Researcher: The target is a bacterial Type I restriction enzyme R protein N-terminal domain-containing protein.

Target sequence: MRATIFDPVRRKRVALTPEEDVRQQLIKMLSQERGYPLALMTCEFSIILNGRSFRGDLVIHSREGMPVMIAECKAPYIKLTRETFDQILTYNASLGVKHILLTNGRDTYFASLNVESGKFEYKSEIPDYNELSQK

Starting minibinder: QLSEEELKKKKKALVKKAKKIQAEIAEELAKEAEAKGYSYAIILSNNSENIGGDDDFVVRVPILVIVRVGGRRKPWRRIRFYLRLQ

The two are predicted to dock like this:
């Protein structure tokens, strides 16, 4: 038998793995502490960009339905590196999503695309949801 | 009168079928966008849930296509469909 946890984004119980625990804690923090609506989150998504496929863990949409943040969650025992995060930023720059988050529950990288420079800027804090909808 | 294991297998098969149909539609939308010369992104997800008892199982497979036209990103196609186990 395996443990499960209720996932309010998918509205069902899912297997509780170390990575899933990190994802659920992130969802809880975003929704309960930062004002991110659960209905604007999607888990386990795929993106096809001009014929090229990507898979992602969590996407947050604007109230207009456009993807504005992608988050990738790793189990706590996975070491996060700047190199890994920079690779994620590079792929997501071509997708046009402004905010990128990588976390293992212990360490979190967050960056926002500066539209004028075309470069991601590391940030020390995840913004409240209403700040995401501001350009 | 399906056993628990038989019902689980049917739900899994429905998810697989839904994902196949979603992929086929996404491929058609990609071809259409390419034919129009659009730079595009297609976002695919799926979700399954019991909406009543165990025999009322739904798989939702939304498709969102975003295109870049004149430097602006905008929604171009939004398809929502689902398959139901009943």
């Amino acid at each position: 038998m395996r443990a499960t946890i209720f996932d309010p984004v998918r509205r069902k119980r899912v297997a509780l793995t170390p990575e899933e625990d990190v994802r659920q804690q992130l969802i809880k923090m975003l929704s309960q502490e930062r004002g991110y609506p659960l209905a604007l989150m999607t888990c386990e998504f795929s993106i096809i960009l001009n014929g090229r496929s990507f898979r992602g863990d969590l996407v947050i949409h604007s109230r207009e339905g456009m993807p504005v943040m992608i988050a990738e969650c790793k189990a706590p025992y996975i070491k996060l590196t700047r190199e890994t995060f920079d690779q994620i930023l590079t792929y997501n720059a071509s997708l046009g999503v402004k905010h990128i988050l990588l976390t293992n529950g212990r360490d979190t990288y967050f960056a926002s695309l500066n539209v004028e420079s075309g470069k991601f800027e590391y940030k020390s804090e995840i913004p409240d949801y209403n700040e995401l909808s501001q350009k | 009168q399906l056993s628990e294991e038989e019902l689980k297998k049917k739900k899994k098969a429905l998810v697989k079928k839904a994902k196949k149909i979603q992929a086929e539609i996404a491929e058609e939308l990609a071809k259409e966008a390419e034919a129009k010369g659009y730079s595009y992104a297609i976002i695919l997800s799926n979700n399954s849930e019991n909406i009543g008892g165990d025999d009322d199982f739904v798989v939702r497979v939304p498709i969102l296509v975003i295109v870049r036209v004149g430097g602006r990103r905008k929604p171009w196609r939004r398809i929502r469909f689902y398959l139901r186990l009943q």

Modeller: All structures and binding changes here come from computational predictions for each variant, not from measurements.

Researcher: What do the binder mutations Asn47Asp and Arg73Leu do?

Modeller: Together they are predicted to be strongly deleterious. In the parent sequence, Asn47 on strand 2 hydrogen-bonds to the backbone of target Arg10. Arg73 on strand 5 rests against target Met66 and Gly96 and bonds to the Gly96 backbone. A leucine side chain cannot make that bond, but the mutant has no reliable placement, so neither mutation can be singled out.

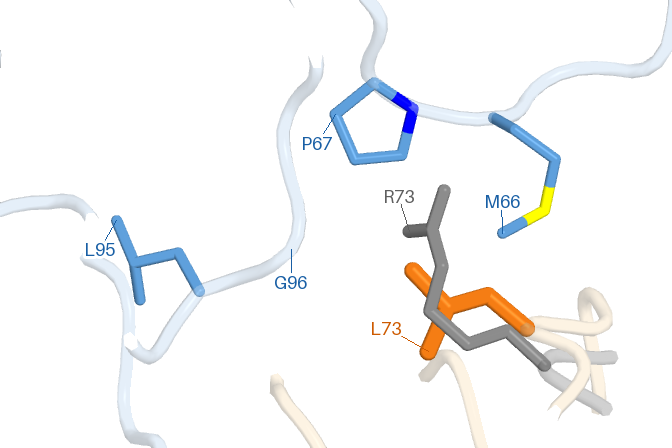
Arg73Leu near target Met66, Pro67, Leu95 and Gly96, with the old side chain gray, the new one orange and target residues blue. Throughout, dashed lines are the polar contacts of just the one model drawn; the discussion ignores those that don't recur across predictions.

Researcher: How about Ser39Asp with Pro75Ile?

Modeller: Predicted affinity is higher, and this becomes the parent sequence. Loop residue 39 hydrogen-bonds to target Asn50 either way. On strand 5, proline contacts target Met66, while isoleucine also reaches Gly65. That broader packing may explain the gain, though the mutations come together. Binder Asn47 meanwhile loses its bond to target Arg10.

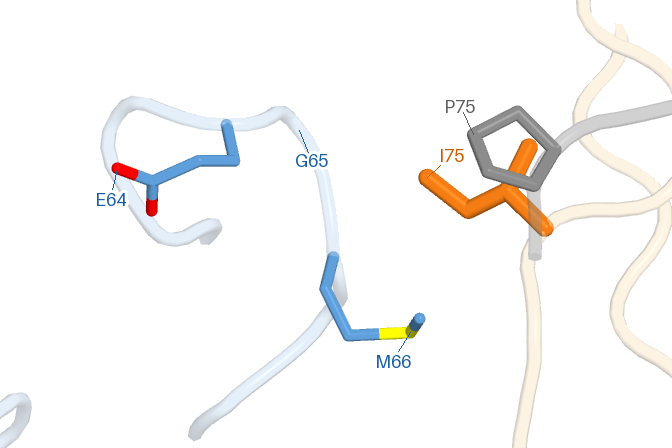
Pro75Ile beside target Glu64, Gly65 and Met66.

Researcher: And Ile43Leu with Arg73Phe?

Modeller: This mutant is predicted to bind worse. Residue 43, on strand 1, keeps its contact with target Pro67. In the current parent sequence, Arg73 bonds to the backbone of target Leu95; phenylalanine only lies against Leu95 and Gly96. Losing the hydrogen bond is a plausible cost, although leucine's different branching could matter too.

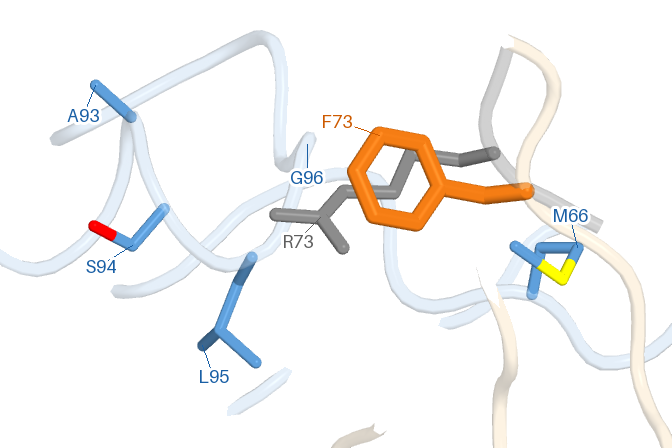
Arg73Phe with target Met66, Leu95 and Gly96.

Researcher: What happens with Ile42Val and Arg78His?

Modeller: The pair underperforms badly in silico. On strand 1, valine preserves the backbone pairing with target Ile48 and packs against that residue. On strand 5, Arg78 bonds to the backbone of target Glu64, whereas the shorter histidine finds no lasting contact. That loss may contribute, but the contacts do not clearly explain so large a drop.

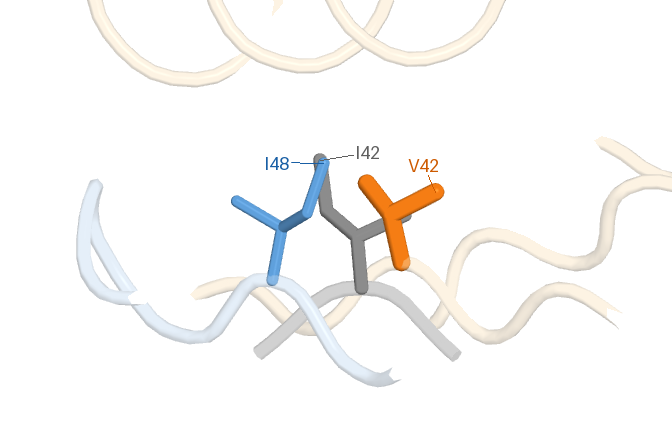
Ile42Val next to target Ile48.

Researcher: What about Ile42Ala with Leu64Lys?

Modeller: Predicted affinity is far lower. In the parent sequence, Ile42 pairs with target Ile48, and Leu64 on strand 4 grazes target His61, Gly65 and Pro67. The mutant cannot be placed with confidence. Alanine favors strands less than isoleucine does, and lysine puts a charge at a hydrophobic position, so either might unsettle the binder's sheet.

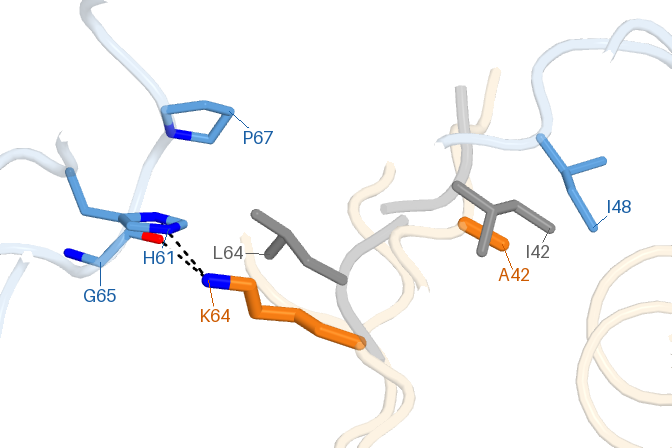
Ile42Ala and Leu64Lys with target Ile48, His61, Gly65 and Pro67.

Researcher: And Ser48Tyr alone?

Modeller: It is predicted to be neutral, and the parent sequence stays. This strand 2 serine skims target Arg10 and Arg11, and tyrosine only brushes Lys12. The ring apparently finds little to pack against.

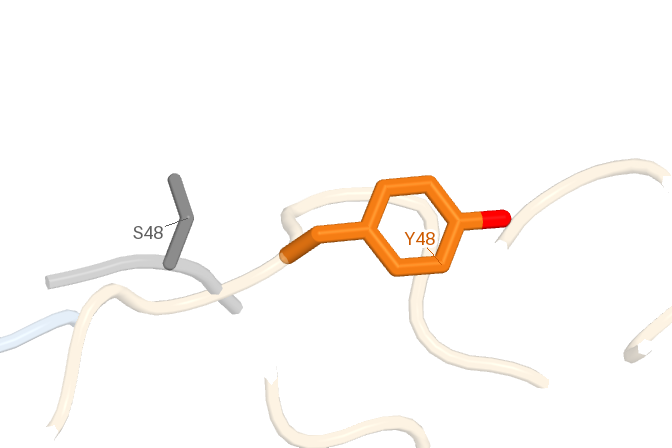
Ser48Tyr, with the old binder laid onto the new pose and no target residue near enough to draw.

Researcher: How do Tyr40Arg and Arg73Gln fare?

Modeller: They are predicted to be very harmful. Tyr40, on strand 1, pairs its backbone with target Asn50, packs against it and bonds to the Gly51 backbone. Arg73 bonds to the backbone of target Leu95. No dependable bound arrangement emerges for the mutant, and disturbing either site could be responsible.

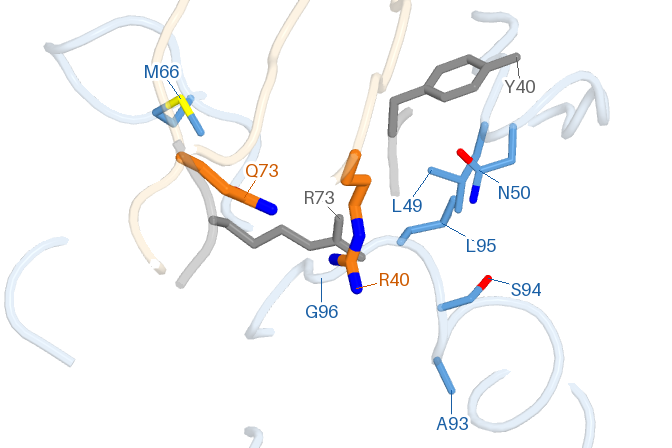
Tyr40Arg and Arg73Gln with target Leu49, Asn50, Met66 and Leu95.

Researcher: What about Asn47Asp with Arg68Tyr?

Modeller: This combination is predicted to be beneficial, and both mutations join the parent sequence. Residue 47 goes from skimming target Val9 and Arg10 to packing against Arg10, whose positive charge should suit aspartate. On strand 4, Arg68 hardly reaches target Ser94, while tyrosine lies against Leu95 and bonds to its backbone. Either mutation could supply the gain. Asn47Asp is evidently tolerable here, which casts suspicion on its earlier partner, Arg73Leu.

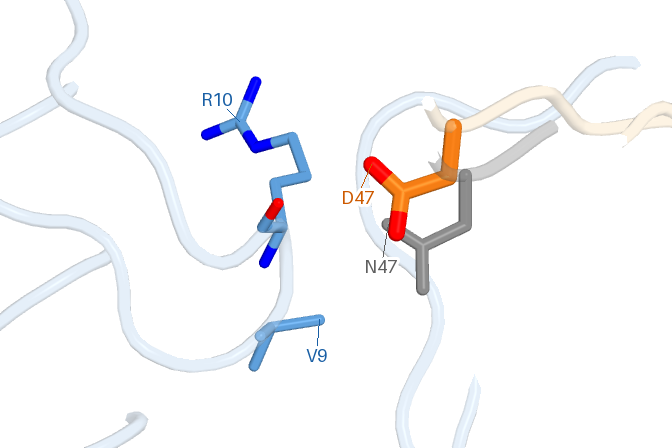
Asn47Asp beside target Val9 and Arg10.

Researcher: What does Tyr68Thr do?

Modeller: It lowers predicted affinity. Tyrosine's packing and hydrogen bond at target Leu95 disappear, and threonine makes no persistent contact, probably because it is too short. Elsewhere, binder Asp39 loses its bond to target Asn50, and binder Arg73 loses its bond to the target's Pro67 backbone and its packing against Gly96. The tyrosine may therefore help seat the wider interface.

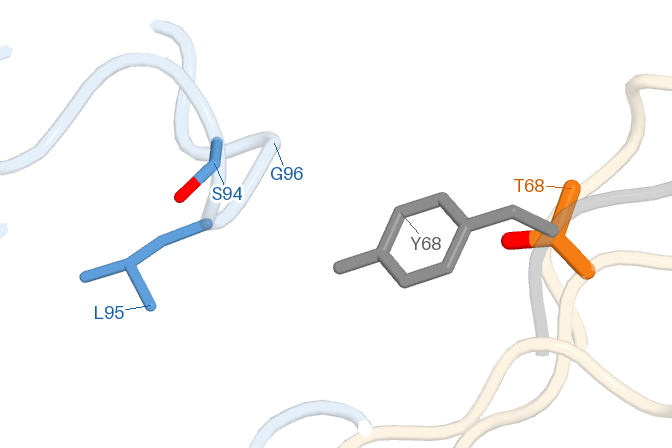
Tyr68Thr near target Ser94, Leu95 and Gly96.

Researcher: And Tyr40Gln?

Modeller: That mutant is predicted to bind much worse. Tyrosine's contacts with target Asn50 and Gly51 give way to an uncertain placement. Glutamine could in principle make the same backbone bonds, so the aromatic side chain seems to matter, perhaps through packing or by holding the strand in register. That also fits the result with Tyr40Arg.

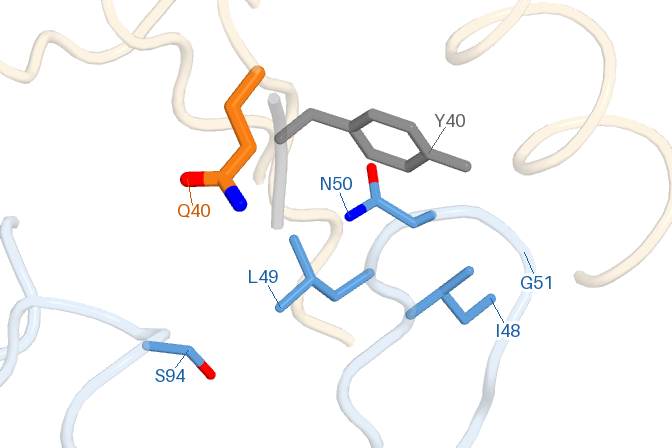
Tyr40Gln with target Ile48, Leu49, Asn50 and Gly51.

Researcher: How does Ser48Glu fare?

Modeller: It underperforms in silico. Serine lightly touches target Arg10 and Lys12, and glutamate only grazes Lys12. No salt bridge appears despite the positive neighbors, and these faint contacts do not explain the decline.

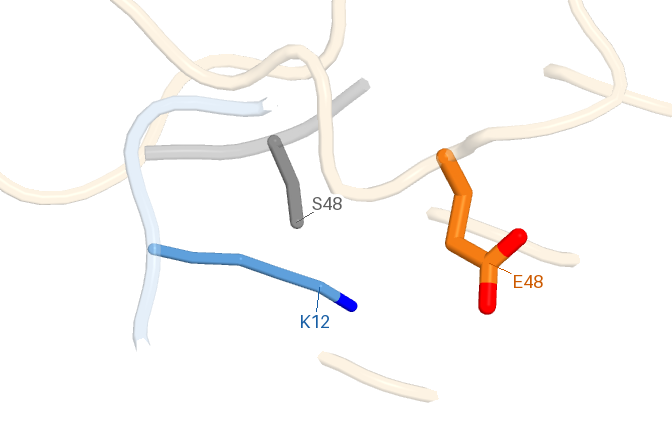
Ser48Glu near target Lys12, with the old binder laid onto the new pose.

Researcher: What about Ala41Ser with Arg73Tyr?

Modeller: Predicted affinity falls sharply. Ala41 on strand 1 sits just within reach of target Ile48, Leu49 and Leu95, a hydrophobic setting that may not suit a hydroxyl. Arg73 lies against target Met66 and Gly96 and bonds to the Pro67 and Gly96 backbones, a bridge that tyrosine would struggle to copy. With no trustworthy model of the mutant complex, both explanations remain open.

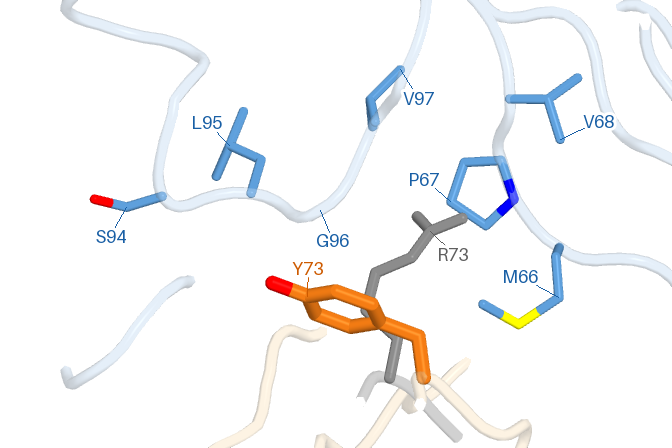
Arg73Tyr among target Met66, Pro67, Leu95 and Gly96.

Researcher: What if Asp47Asn and Ile75Pro restore two starting residues?

Modeller: The reversion is predicted to be deleterious. Residue 47 still rests against target Arg10, though without a complementary charge. Proline keeps the contact with target Met66 but gives up Gly65, and binder Ile43 loses its packing against target Phe45. This supports keeping Asp47 and Ile75 without showing which matters more.

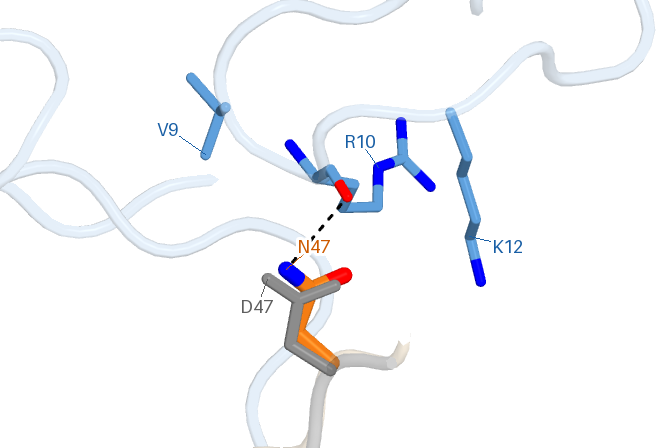
Asp47Asn with target Val9, Arg10 and Lys12.

Researcher: And Ile43Trp?

Modeller: It outperforms the parent sequence in silico and is carried forward. Isoleucine contacts target Phe45 and Pro67; tryptophan keeps both and extends to Ile47, Val59, Ile70 and Val97. Its large ring seems to fill a hydrophobic pocket that isoleucine and leucine only begin to reach. Binder Leu64 also settles against target Pro67, while binder Asp47 loses its packing against target Arg10.

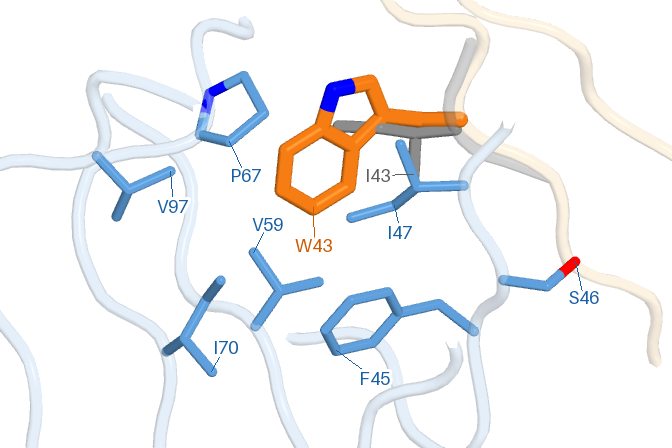
Ile43Trp among target Phe45, Ile47, Val59, Pro67, Ile70 and Val97.

Researcher: How about Leu44Phe with Leu64Ala?

Modeller: These are predicted to be highly harmful. On strand 1, phenylalanine keeps the backbone pairing with target Ser46 and adds packing against Ser46 and Ile48. Alanine at 64, however, loses the contact with target Pro67. Both mutants that replace Leu64 fare very poorly, suggesting that it matters, although each carries another mutation.

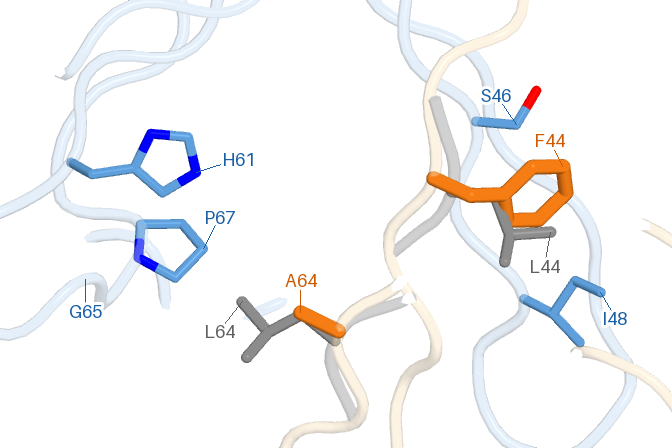
Leu44Phe and Leu64Ala with target Ser46, Ile48, His61, Gly65 and Pro67.

Researcher: And Arg73Tyr with Arg78Pro?

Modeller: The mutant is predicted to bind worse. Tyrosine still touches target Gly96 but lacks arginine's backbone bonds and Met66 contact. Arg78 only skims target Glu64 and Gly65, and proline, which makes no stable contact, may distort strand 5. Binder Tyr68 also loses its hold on target Leu95. Either mutation could be responsible.

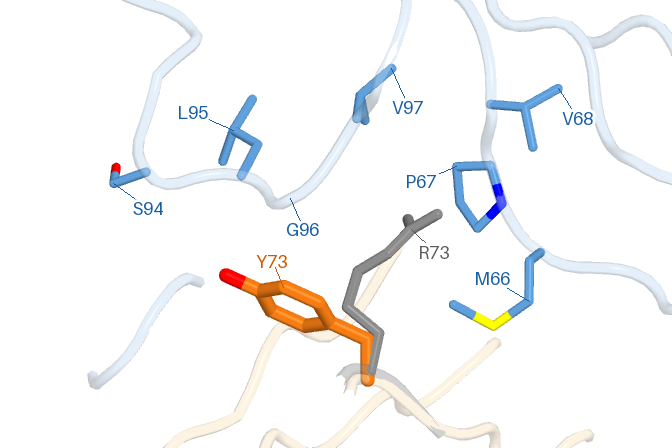
Arg73Tyr near target Met66, Pro67, Leu95 and Gly96.

Researcher: Which design comes out best overall?

Modeller: The one carrying Ser39Asp, Ile43Trp, Asn47Asp, Arg68Tyr and Pro75Ile. It is predicted to bind far better than the starting design, with a confidently modelled interface.

Final sequence: QLSEEELKKKKKALVKKAKKIQAEIAEELAKEAEAKGYDYAIWLSNDSENIGGDDDFVVRVPILVIVYVGGRRKIWRRIRFYLRLQ

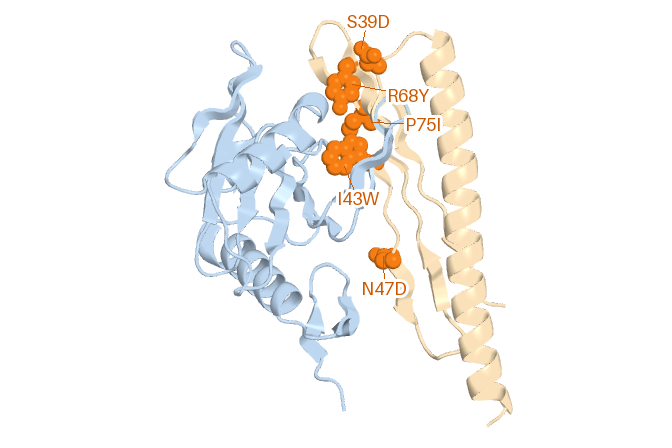
The whole final complex, with the target pale blue, the binder pale orange and side chains that differ from the start as orange spheres.

Researcher: What does this target want from a binder?

Modeller: The predictions favor a strand whose residues 40, 42 and 44 pair backbone to backbone with target Asn50, Ile48 and Ser46. Single mutations give the clearest support to aromatic side chains on the binder: Tyr40 against target Asn50, Trp43 in the hydrophobic pocket around target Phe45 and Pro67, and Tyr68 packing and hydrogen-bonding at target Leu95.

Paired mutations suggest, less firmly, a long hydrogen-bond donor like Arg73 for the target's Pro67 and Gly96 backbones, and aliphatic Leu64 and Ile75 along target Gly65 to Pro67. Binder Ile66 also packs there, and Glu49 forms a salt bridge with target Arg11, but neither is tested. Asp39 and Asp47 are retained without individual evidence of benefit.

The predictions disfavor trading Tyr40 or Tyr68 for a nonaromatic polar residue, and enlarging binder Ser48 to tyrosine or glutamate gains nothing. Every mutant replacing Ile42, Leu64, Arg73 or Arg78 also underperforms in silico, always alongside another mutation, so the cautious choice is to keep them.